# Side-chain replacements in a minibinder against an XRE family regulator

The target was an XRE family transcriptional regulator from Bacteroidota.

Target sequence: MNGKKKSKEPKTLLEDQQEIIQKIGDRIKELRISQGHTSSEKFAFENEIDRAQYGRYERGTDMRISTLVRVLRALNIDIETFFSEGFKDKK

Starting binder sequence: SELERKKRRAMRHAKRIGEFAAEKLKENGVEVELEFRFELEDGILVAKLIATDGNGRVLAEYSLDVDSEEPFTEELLREIGELFAEKVIKALQ

Backbone model:
């Protein structure tokens, strides 16, 4: 039998990262809508969070920390408050 | 194809935004060159609207993701177009 080398990237680590990224996107979208900004396209354009990427950030695409800071400023929320709920692991 | 349908829809929206922007600019005594093209921005296919002055300086640009889930009503397209015009006017100041 030919020895097939089983190459397995650690899916749990990548999946854990994606889970957090998705939570960030979901929270950003929730805050935008709660503030009455019903259009992601208009919100991003108005606040100079330009490029087509913004809608994808809300859907779980990774972003630079500097981009996150810009988004939070547009949402008038500081970074400590943003992360205060919904991100804790339960043991 | 579904992709070609999405591209046509996105370009239709971008052009409608441009029309509202041009209308607003004209009300303010401003005329600029508007360009429409498809472009890849960081791997995302977009319908792009660009305003330039007579020397080719970019005054404003708007990129609409061809896969956008935004429900583009006429009212929303007008709002974005007016905002685009405001950015053009600001760039000319």
């Amino acid at each position: 039998m030919n020895g097939k080398k089983k190459s397995k990237e650690p899916k749990t680590l990548l999946e854990d990262q994606q889970e957090i990224i998705q939570k960030i996107g979901d929270r950003i979208k929730e805050l935008r809508i709660s503030q009455g900004h019903t259009s992601s396209e208009k919100f991003a354009f108005e606040n100079e969070i330009d490029r087509a990427q913004y809608g994808r950030y809300e859907r779980g695409t990774d972003m630079r920390i500097s981009t996150l800071v810009r988004v939070l400023r547009a949402l008038n929320i500081d970074i400590e408050t943003f992360f205060s709920e919904g991100f804790k692991d339960k043991k | 194809s579904e992709l070609e349908r999405k591209k046509r829809r996105a370009m239709r929206h971008a052009k409608r935004i441009g029309e509202f922007a041009a209308e607003k600019l004209k009300e303010n005594g401003v005329e600029v060159e508007l360009e429409f093209r498809f472009e890849l921005e960081d791997g995302i296919l977009v319908a792009k609207l660009i305003a330039t002055d007579g020397n080719g300086r970019v005054l404003a640009e708007y990129s609409l993701d061809v896969d956008s889930e935004e429900p583009f009503t006429e009212e929303l397209l007008r709002e974005i177009g007016e905002l685009f015009a405001e950015k053009v006017i600001k760039a000319l100041q």

All structures and binding outcomes here were computed, with each verdict drawn from a modelled interface rather than a measurement.

## The binder's third strand, adjoining loop and framework

The first mutant had isoleucine in place of binder Tyr62, histidine in place of Glu70 and tryptophan in place of Lys87. Tyr62, on the third strand, had hydrogen-bonded to target Glu41 and rested against target Phe45. The loop residue Glu70 had hydrogen-bonded to target Ser39 and the adjacent backbone, while Lys87, on the second helix, had contacted target Phe45 and Glu48. The mutant ranked far lower than the starting design, which remained the template. No reliable complex emerged, perhaps because several polar anchors were removed together.

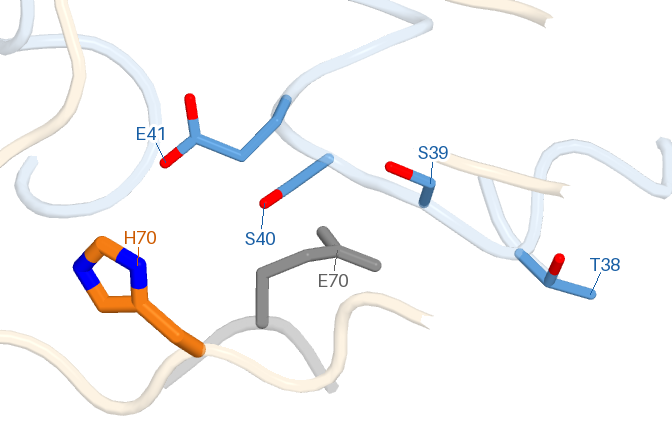
Histidine (orange) in place of Glu70 (gray), overlaid on the template's pose, with target Thr38, Ser39, Ser40 and Glu41 in blue. The close-ups each come from a single predicted structure, whose polar contacts are dashed; the discussion ignores those that don't recur across predictions.

Arginine in place of Lys26, on the first helix, was paired with glutamine in place of Ala60, on the third strand. Neither original residue had touched the target consistently. The pair was expected to enhance affinity and became the template. Gln60 reached target Phe45, and binder Glu69 met target Arg59, although binder Leu76 lost contact with target Lys42. The longer side chain at 60 plausibly covered more of the aromatic ring, but its effect was not separated from that of Arg26.

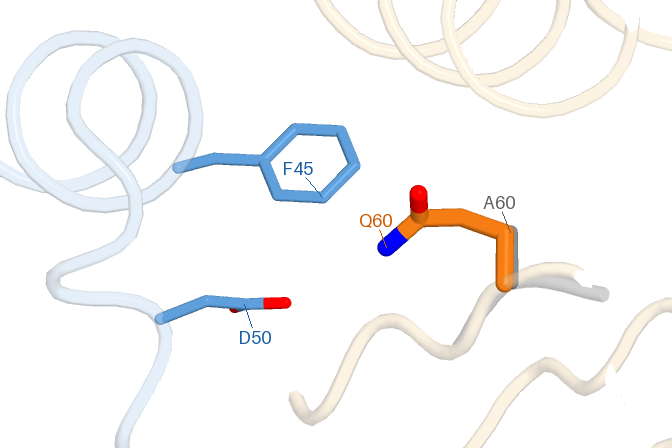
Glutamine in place of Ala60, with target Phe45 and Asp50.

Asparagine in place of Asp65 and arginine in place of Glu79 altered residues that had formed salt bridges, from the third strand to target Arg56 and from the second helix to target Lys42, respectively. This combination was predicted to be very harmful. Its binding mode could not be modelled with confidence. Neutralizing one acid and reversing the charge of the other probably spoiled the match to these basic residues.

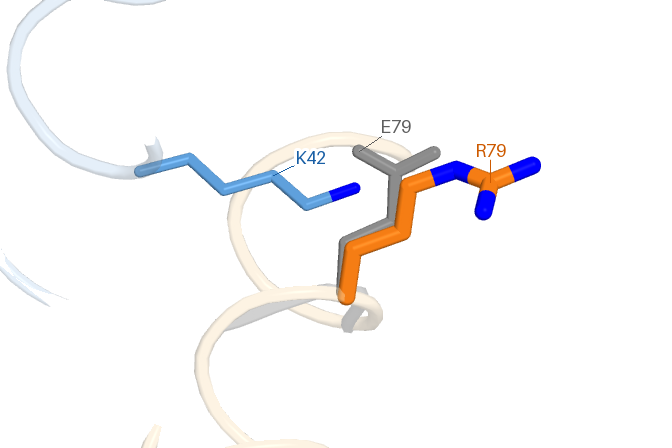
Arginine in place of Glu79, overlaid on the template's pose, with target Lys42.

The first helix then received lysine in place of Arg9 and valine in place of Ala14, at positions without steady target contact. The mutant ranked higher and was adopted as the template. Both side chains stayed out of the interface, yet binder Leu64 now lay against target Glu41, and binder Leu76 regained target Lys42. An indirect adjustment of the fold may have been responsible.

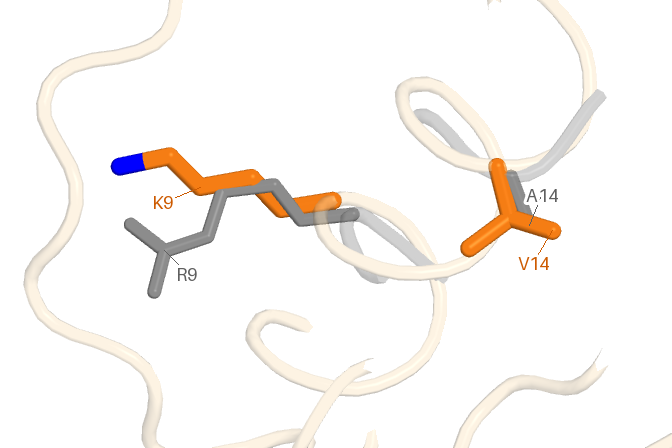
Lysine in place of Arg9 and valine in place of Ala14, with no target residue near enough to show.

Glutamate in place of Phe36, a first-strand residue outside the interface, accompanied asparagine in place of Ser68, whose loop hydrogen-bonded through that residue to target Glu41. These replacements were expected to reduce affinity. Asn68 kept the hydrogen bond and added close contact with the same residue, so the interface offered no clear explanation. Exchanging an aromatic ring for a charge might have disturbed the binder's own packing.

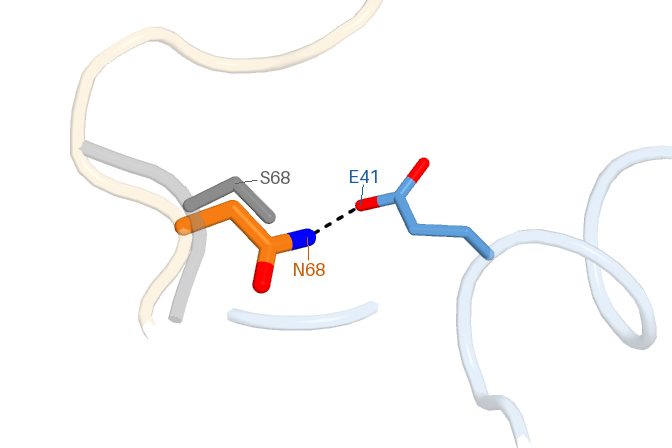
Asparagine in place of Ser68, with target Glu41.

Another mutant carried valine in place of Ser63, which had only grazed target Glu41 and Ala52, and proline in place of Glu70, the hydrogen-bonding partner of target Ser39 and the neighboring backbone. It ranked lower. Val63 settled against target Arg51 and Ala52, but Pro70 made no hydrogen bonds. Binder Leu64 and Ser68 also lost their contacts with target Glu41, and binder Asp67 its salt bridge to target Arg56. Proline may have both removed an anchor and reshaped the loop.

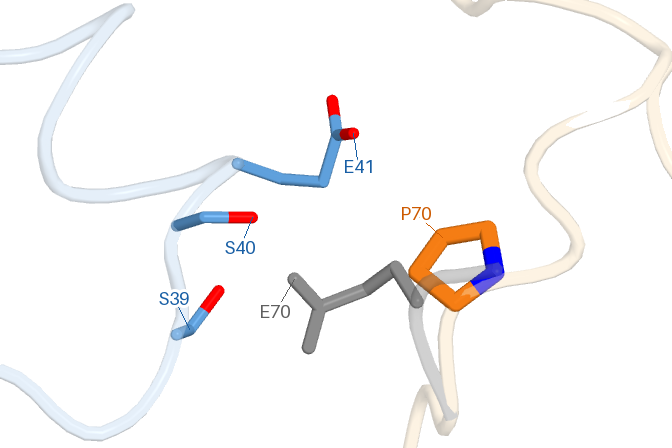
Proline in place of Glu70, with target Ser39, Ser40 and Glu41.

On the third strand, glutamine in place of Leu64 was combined with glutamate in place of Asp65. The leucine had lain against target Glu41, and the aspartate had paired with target Arg56. The mutant was expected to reduce affinity sharply. Glu65 preserved the salt bridge, but Gln64 scarcely reached target Glu41, and binder Glu70 sat close to that like charge. Lost nonpolar contact, or a longer acid shifting the fit, could have contributed.

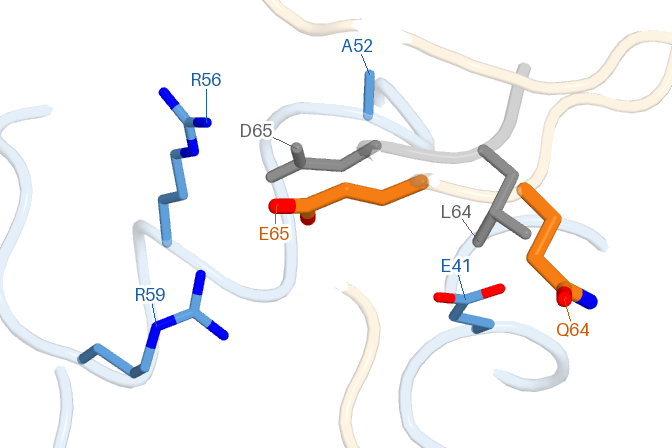
Glutamine in place of Leu64 and glutamate in place of Asp65, with target Glu41, Ala52, Arg56 and Arg59.

Asparagine in place of Ser68, the loop's hydrogen-bond donor to target Glu41, returned with glutamine in place of Phe38, a first-strand residue lacking steady target contact. The pair was predicted to be harmless, with no real gain, and the template stood. Asn68 again bonded to and lay against target Glu41. This suggested that asparagine was tolerated and that Glu36 had been the likelier liability earlier.

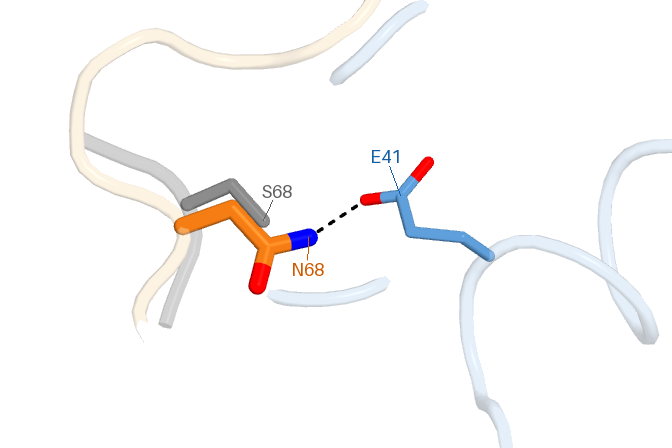
Asparagine in place of Ser68, beside target Glu41.

Glutamine in place of Phe38 was next joined by serine in place of Glu31, in a loop, and glycine in place of Ala51, on the second strand. None of these binder residues had engaged the target steadily. The set was predicted to be helpful and was carried forward as the template. The new residues also made no lasting target contact, leaving the gain unexplained by the interface and not attributable to any single replacement.

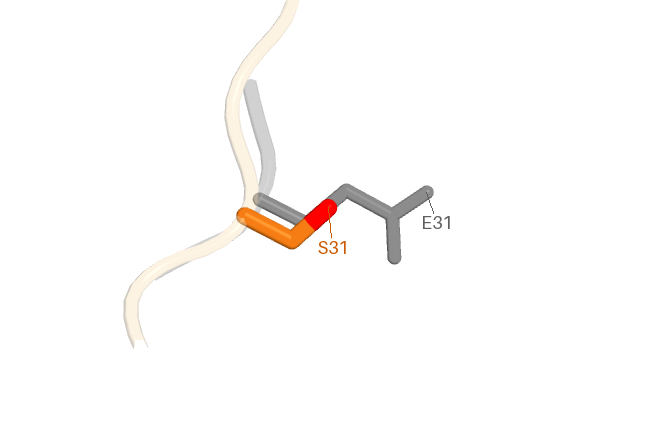
Serine in place of Glu31, with no target residue within drawing range.

Serine in place of Val46, a second-strand residue that had brushed target Ala52, was tested with asparagine in place of Ser68, the partner of target Glu41. This mutant ranked lower. Ser46 remained marginal to the interface and Asn68 behaved as before, but binder Glu69 no longer rested on target Arg59. Since Asn68 had been tolerated once, the loss of a strand-favoring valine was the more plausible cause.

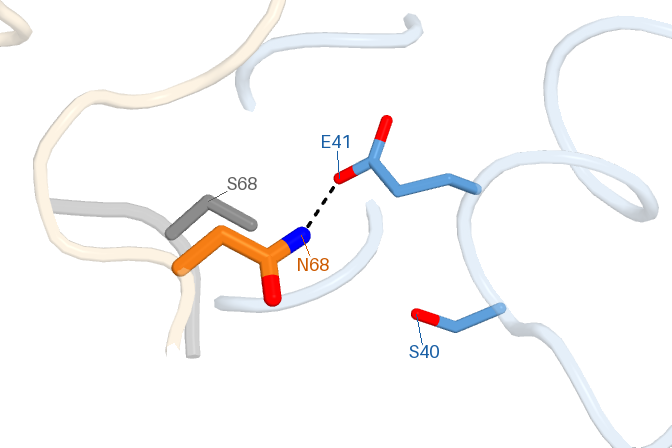
Asparagine in place of Ser68, with target Ser40 and Glu41.

Arginine in place of Leu64 and tyrosine in place of the loop residue Phe72 changed nonpolar side chains that had both lain against target Glu41. Together they were expected to reduce affinity. Arg64 formed a salt bridge and Tyr72 a hydrogen bond with that glutamate, but binder Tyr62 lost its own bond to it, and binder Glu70 came near its like charge. The added polar partners seemed to compete with an existing one.

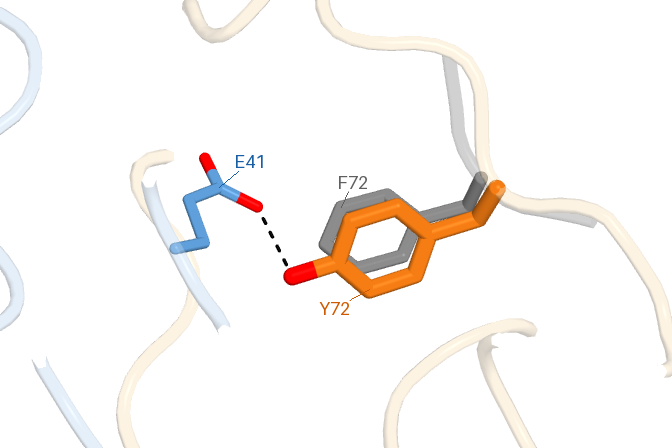
Tyrosine in place of Phe72, with target Glu41.

## The second helix and neighboring strands

One mutant combined alanine in place of the binder's own Glu41, phenylalanine in place of Leu64 and tyrosine in place of Leu83. Binder Glu41, on the first strand, had formed a salt bridge with target Arg51. Leu64 had touched target Glu41, and Leu83, on the second helix, had met target Phe45 and Glu46. The mutant ranked much lower. No dependable pose was found, so the missing charge could not be distinguished from possible crowding by the larger rings.

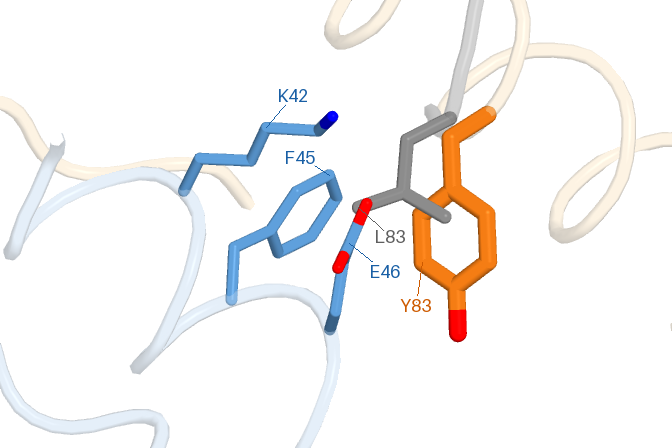
Tyrosine in place of Leu83, with target Lys42, Phe45 and Glu46.

Tryptophan in place of Asp65 removed an acid paired with target Arg56, while tyrosine in place of Phe84 added a hydroxyl to a second-helix ring adjoining target Phe45. The replacements were predicted to be strongly harmful. Trp65 lay against target Arg56 and Tyr84 still met target Phe45, but neither position 65 nor binder Asp67 now formed a salt bridge. Aromatic contact was apparently a poor substitute for charge pairing, although the hydroxyl may also have carried a cost.

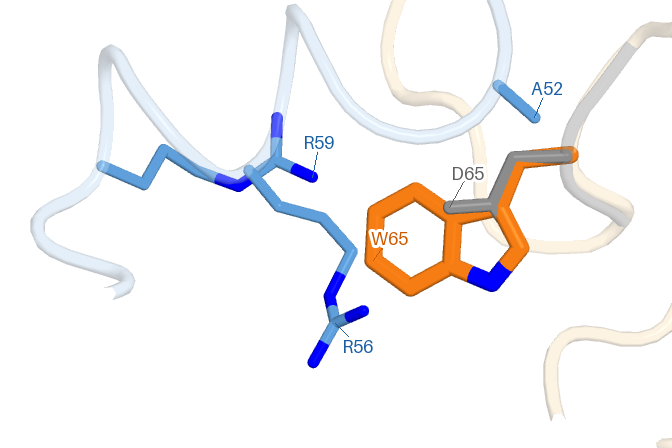
Tryptophan in place of Asp65, with target Ala52, Arg56 and Arg59.

Tyrosine in place of Ser68, aspartate in place of Glu79 and tyrosine in place of Leu83 were then introduced together. The original residues had contacted target Glu41, Lys42, and Phe45 with Glu46, respectively. A large reduction in affinity was expected. Asp79 retained the salt bridge, and Tyr83 added a hydrogen bond to the backbone of target Glu46. However, Tyr68 made no bond to target Glu41, binder Glu70 loosened from that residue, and binder Lys87 no longer lay on target Phe45. The bulkier side chains may have displaced their neighbors.

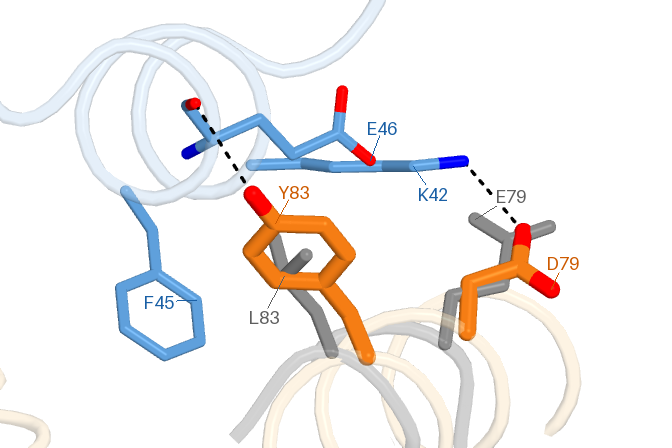
Tyrosine in place of Leu83 and aspartate in place of Glu79, with target Lys42, Phe45 and Glu46.

Within the second helix, alanine in place of Glu79 accompanied glutamate in place of Ile80. Glu79 had paired with target Lys42, and Ile80 had fitted against target Lys42 and Phe45. The mutant ranked far lower, and its placement on the target was uncertain. Moving the acid along by one position probably sacrificed the salt bridge while forcing a charge into a nonpolar patch.

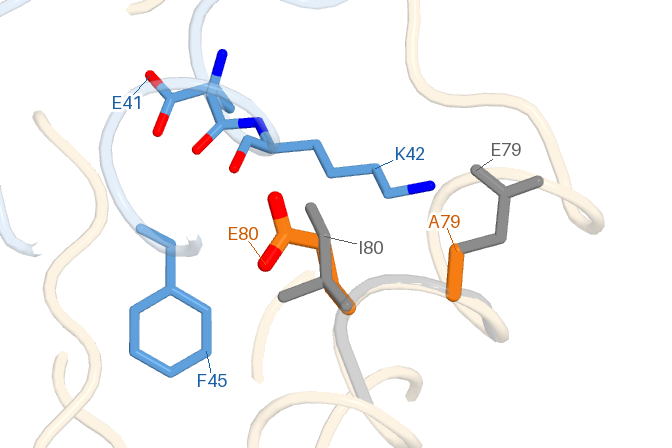
Glutamate in place of Ile80 and alanine in place of Glu79, overlaid on the template's pose, with target Glu41, Lys42 and Phe45.

Alanine in place of Glu79, the partner of target Lys42, was also tried with tyrosine in place of Leu76, which had rested against target Ser39 and Lys42. This pair was predicted to be severely harmful and yielded no trustworthy complex. Every mutant lacking an acid at 79 had fared similarly, which pointed to the salt bridge, though each carried another replacement.

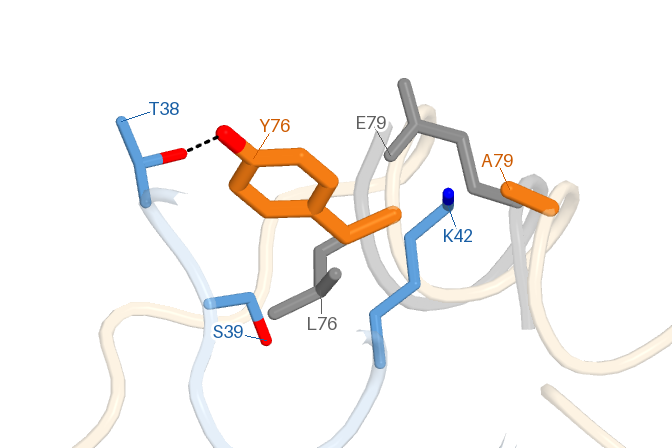
Tyrosine in place of Leu76 and alanine in place of Glu79, with target Thr38, Ser39 and Lys42.

## The acidic loop and nearby positions

Glutamate in place of Ser31 restored the original residue at a site away from the target, and lysine in place of Glu69 reversed a loop charge paired with target Arg59. The mutant ranked about level with the template, which was retained. Lys69 still touched target Arg59 without a salt bridge. Unless the replacements offset each other, neither that charge pair nor Ser31 mattered much.

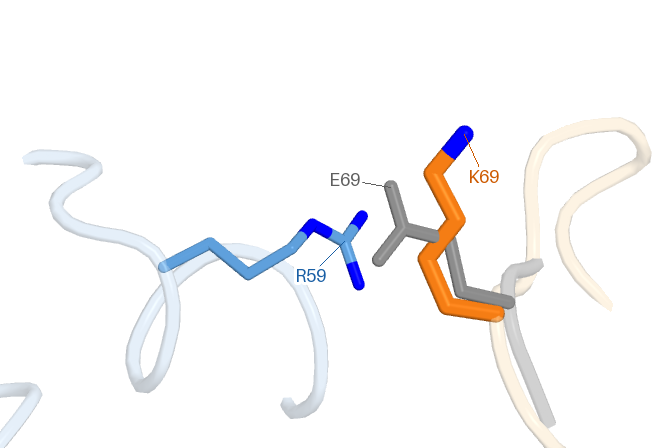
Lysine in place of Glu69, with target Arg59.

Glutamine in place of Glu61, leucine in place of Asp67 and valine in place of Ile80 were examined together. Glu61, on the third strand, had skimmed target Phe45 and Arg51, Asp67 had paired with target Arg56, and Ile80 had met target Lys42 and Phe45. The combination was expected to reduce affinity. Val80 kept its partners and Gln61 stayed marginal, whereas Leu67 hardly reached target Arg56 and binder Glu69 no longer lay against target Arg59. The lost salt bridge at 67 was the most evident candidate cause.

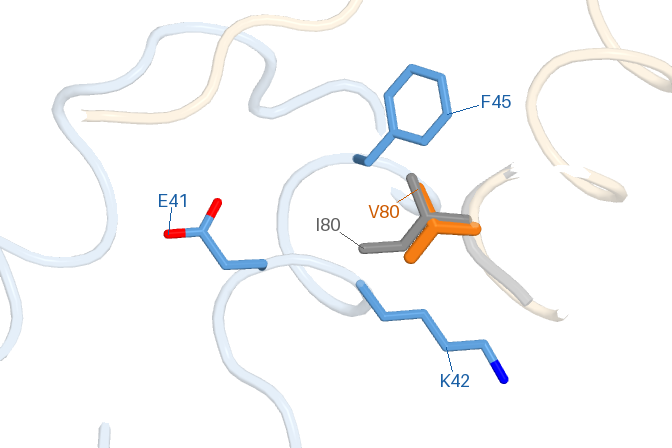
Valine in place of Ile80, with target Glu41, Lys42 and Phe45.

## The interface as a whole

The best design carried Lys9, Val14, Arg26, Ser31, Gln38, Gly51 and Gln60. It ranked far higher than the start and had a confidently predicted interface, although Gln60 was the only new residue in steady contact with the target.

Final binder sequence: SELERKKRKAMRHVKRIGEFAAEKLRENGVSVELEFRQELEDGILVAKLIGTDGNGRVLQEYSLDVDSEEPFTEELLREIGELFAEKVIKALQ

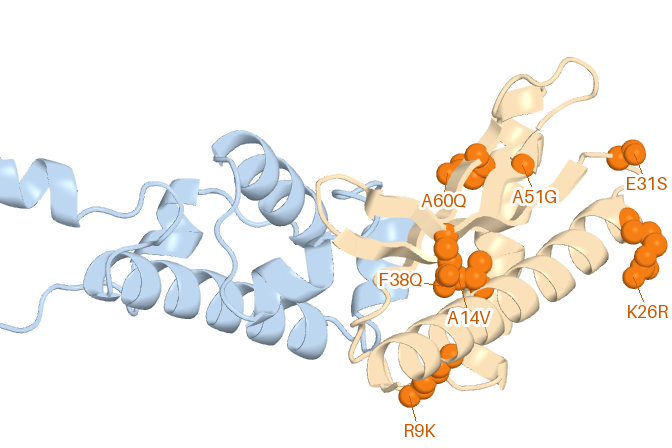
The final complex, with the target in pale blue, the binder in pale orange and side chains differing from the start as orange spheres.

Because replacements were always combined, the preferences at individual positions remained inferences. The predictions favored acids facing the target's basic residues: binder Asp65 and Asp67 at target Arg56, binder Glu79 at target Lys42, and possibly binder Glu41 at target Arg51. The acid facing target Arg59 appeared dispensable. They also favored nonpolar binder residues, Leu76, Ile80, Leu83 and Phe84, along target Lys42 and Phe45, with binder Tyr62, Gln60 and Lys87 further covering the ring and Lys87 pairing with target Glu48.

Around target Ser39 to Glu41, the preferred binder offered hydrogen bonds from Glu70, Tyr62 and a small polar residue at 68, supported by nonpolar Leu64 and Phe72. The predictions disfavored mutants with proline at 70, a charge at 80, larger aromatic residues in the close-fitting positions, extra polar partners for target Glu41, or no acid at 65, 67 or 79. The gains in rank came from mutants that left these anchoring residues in place.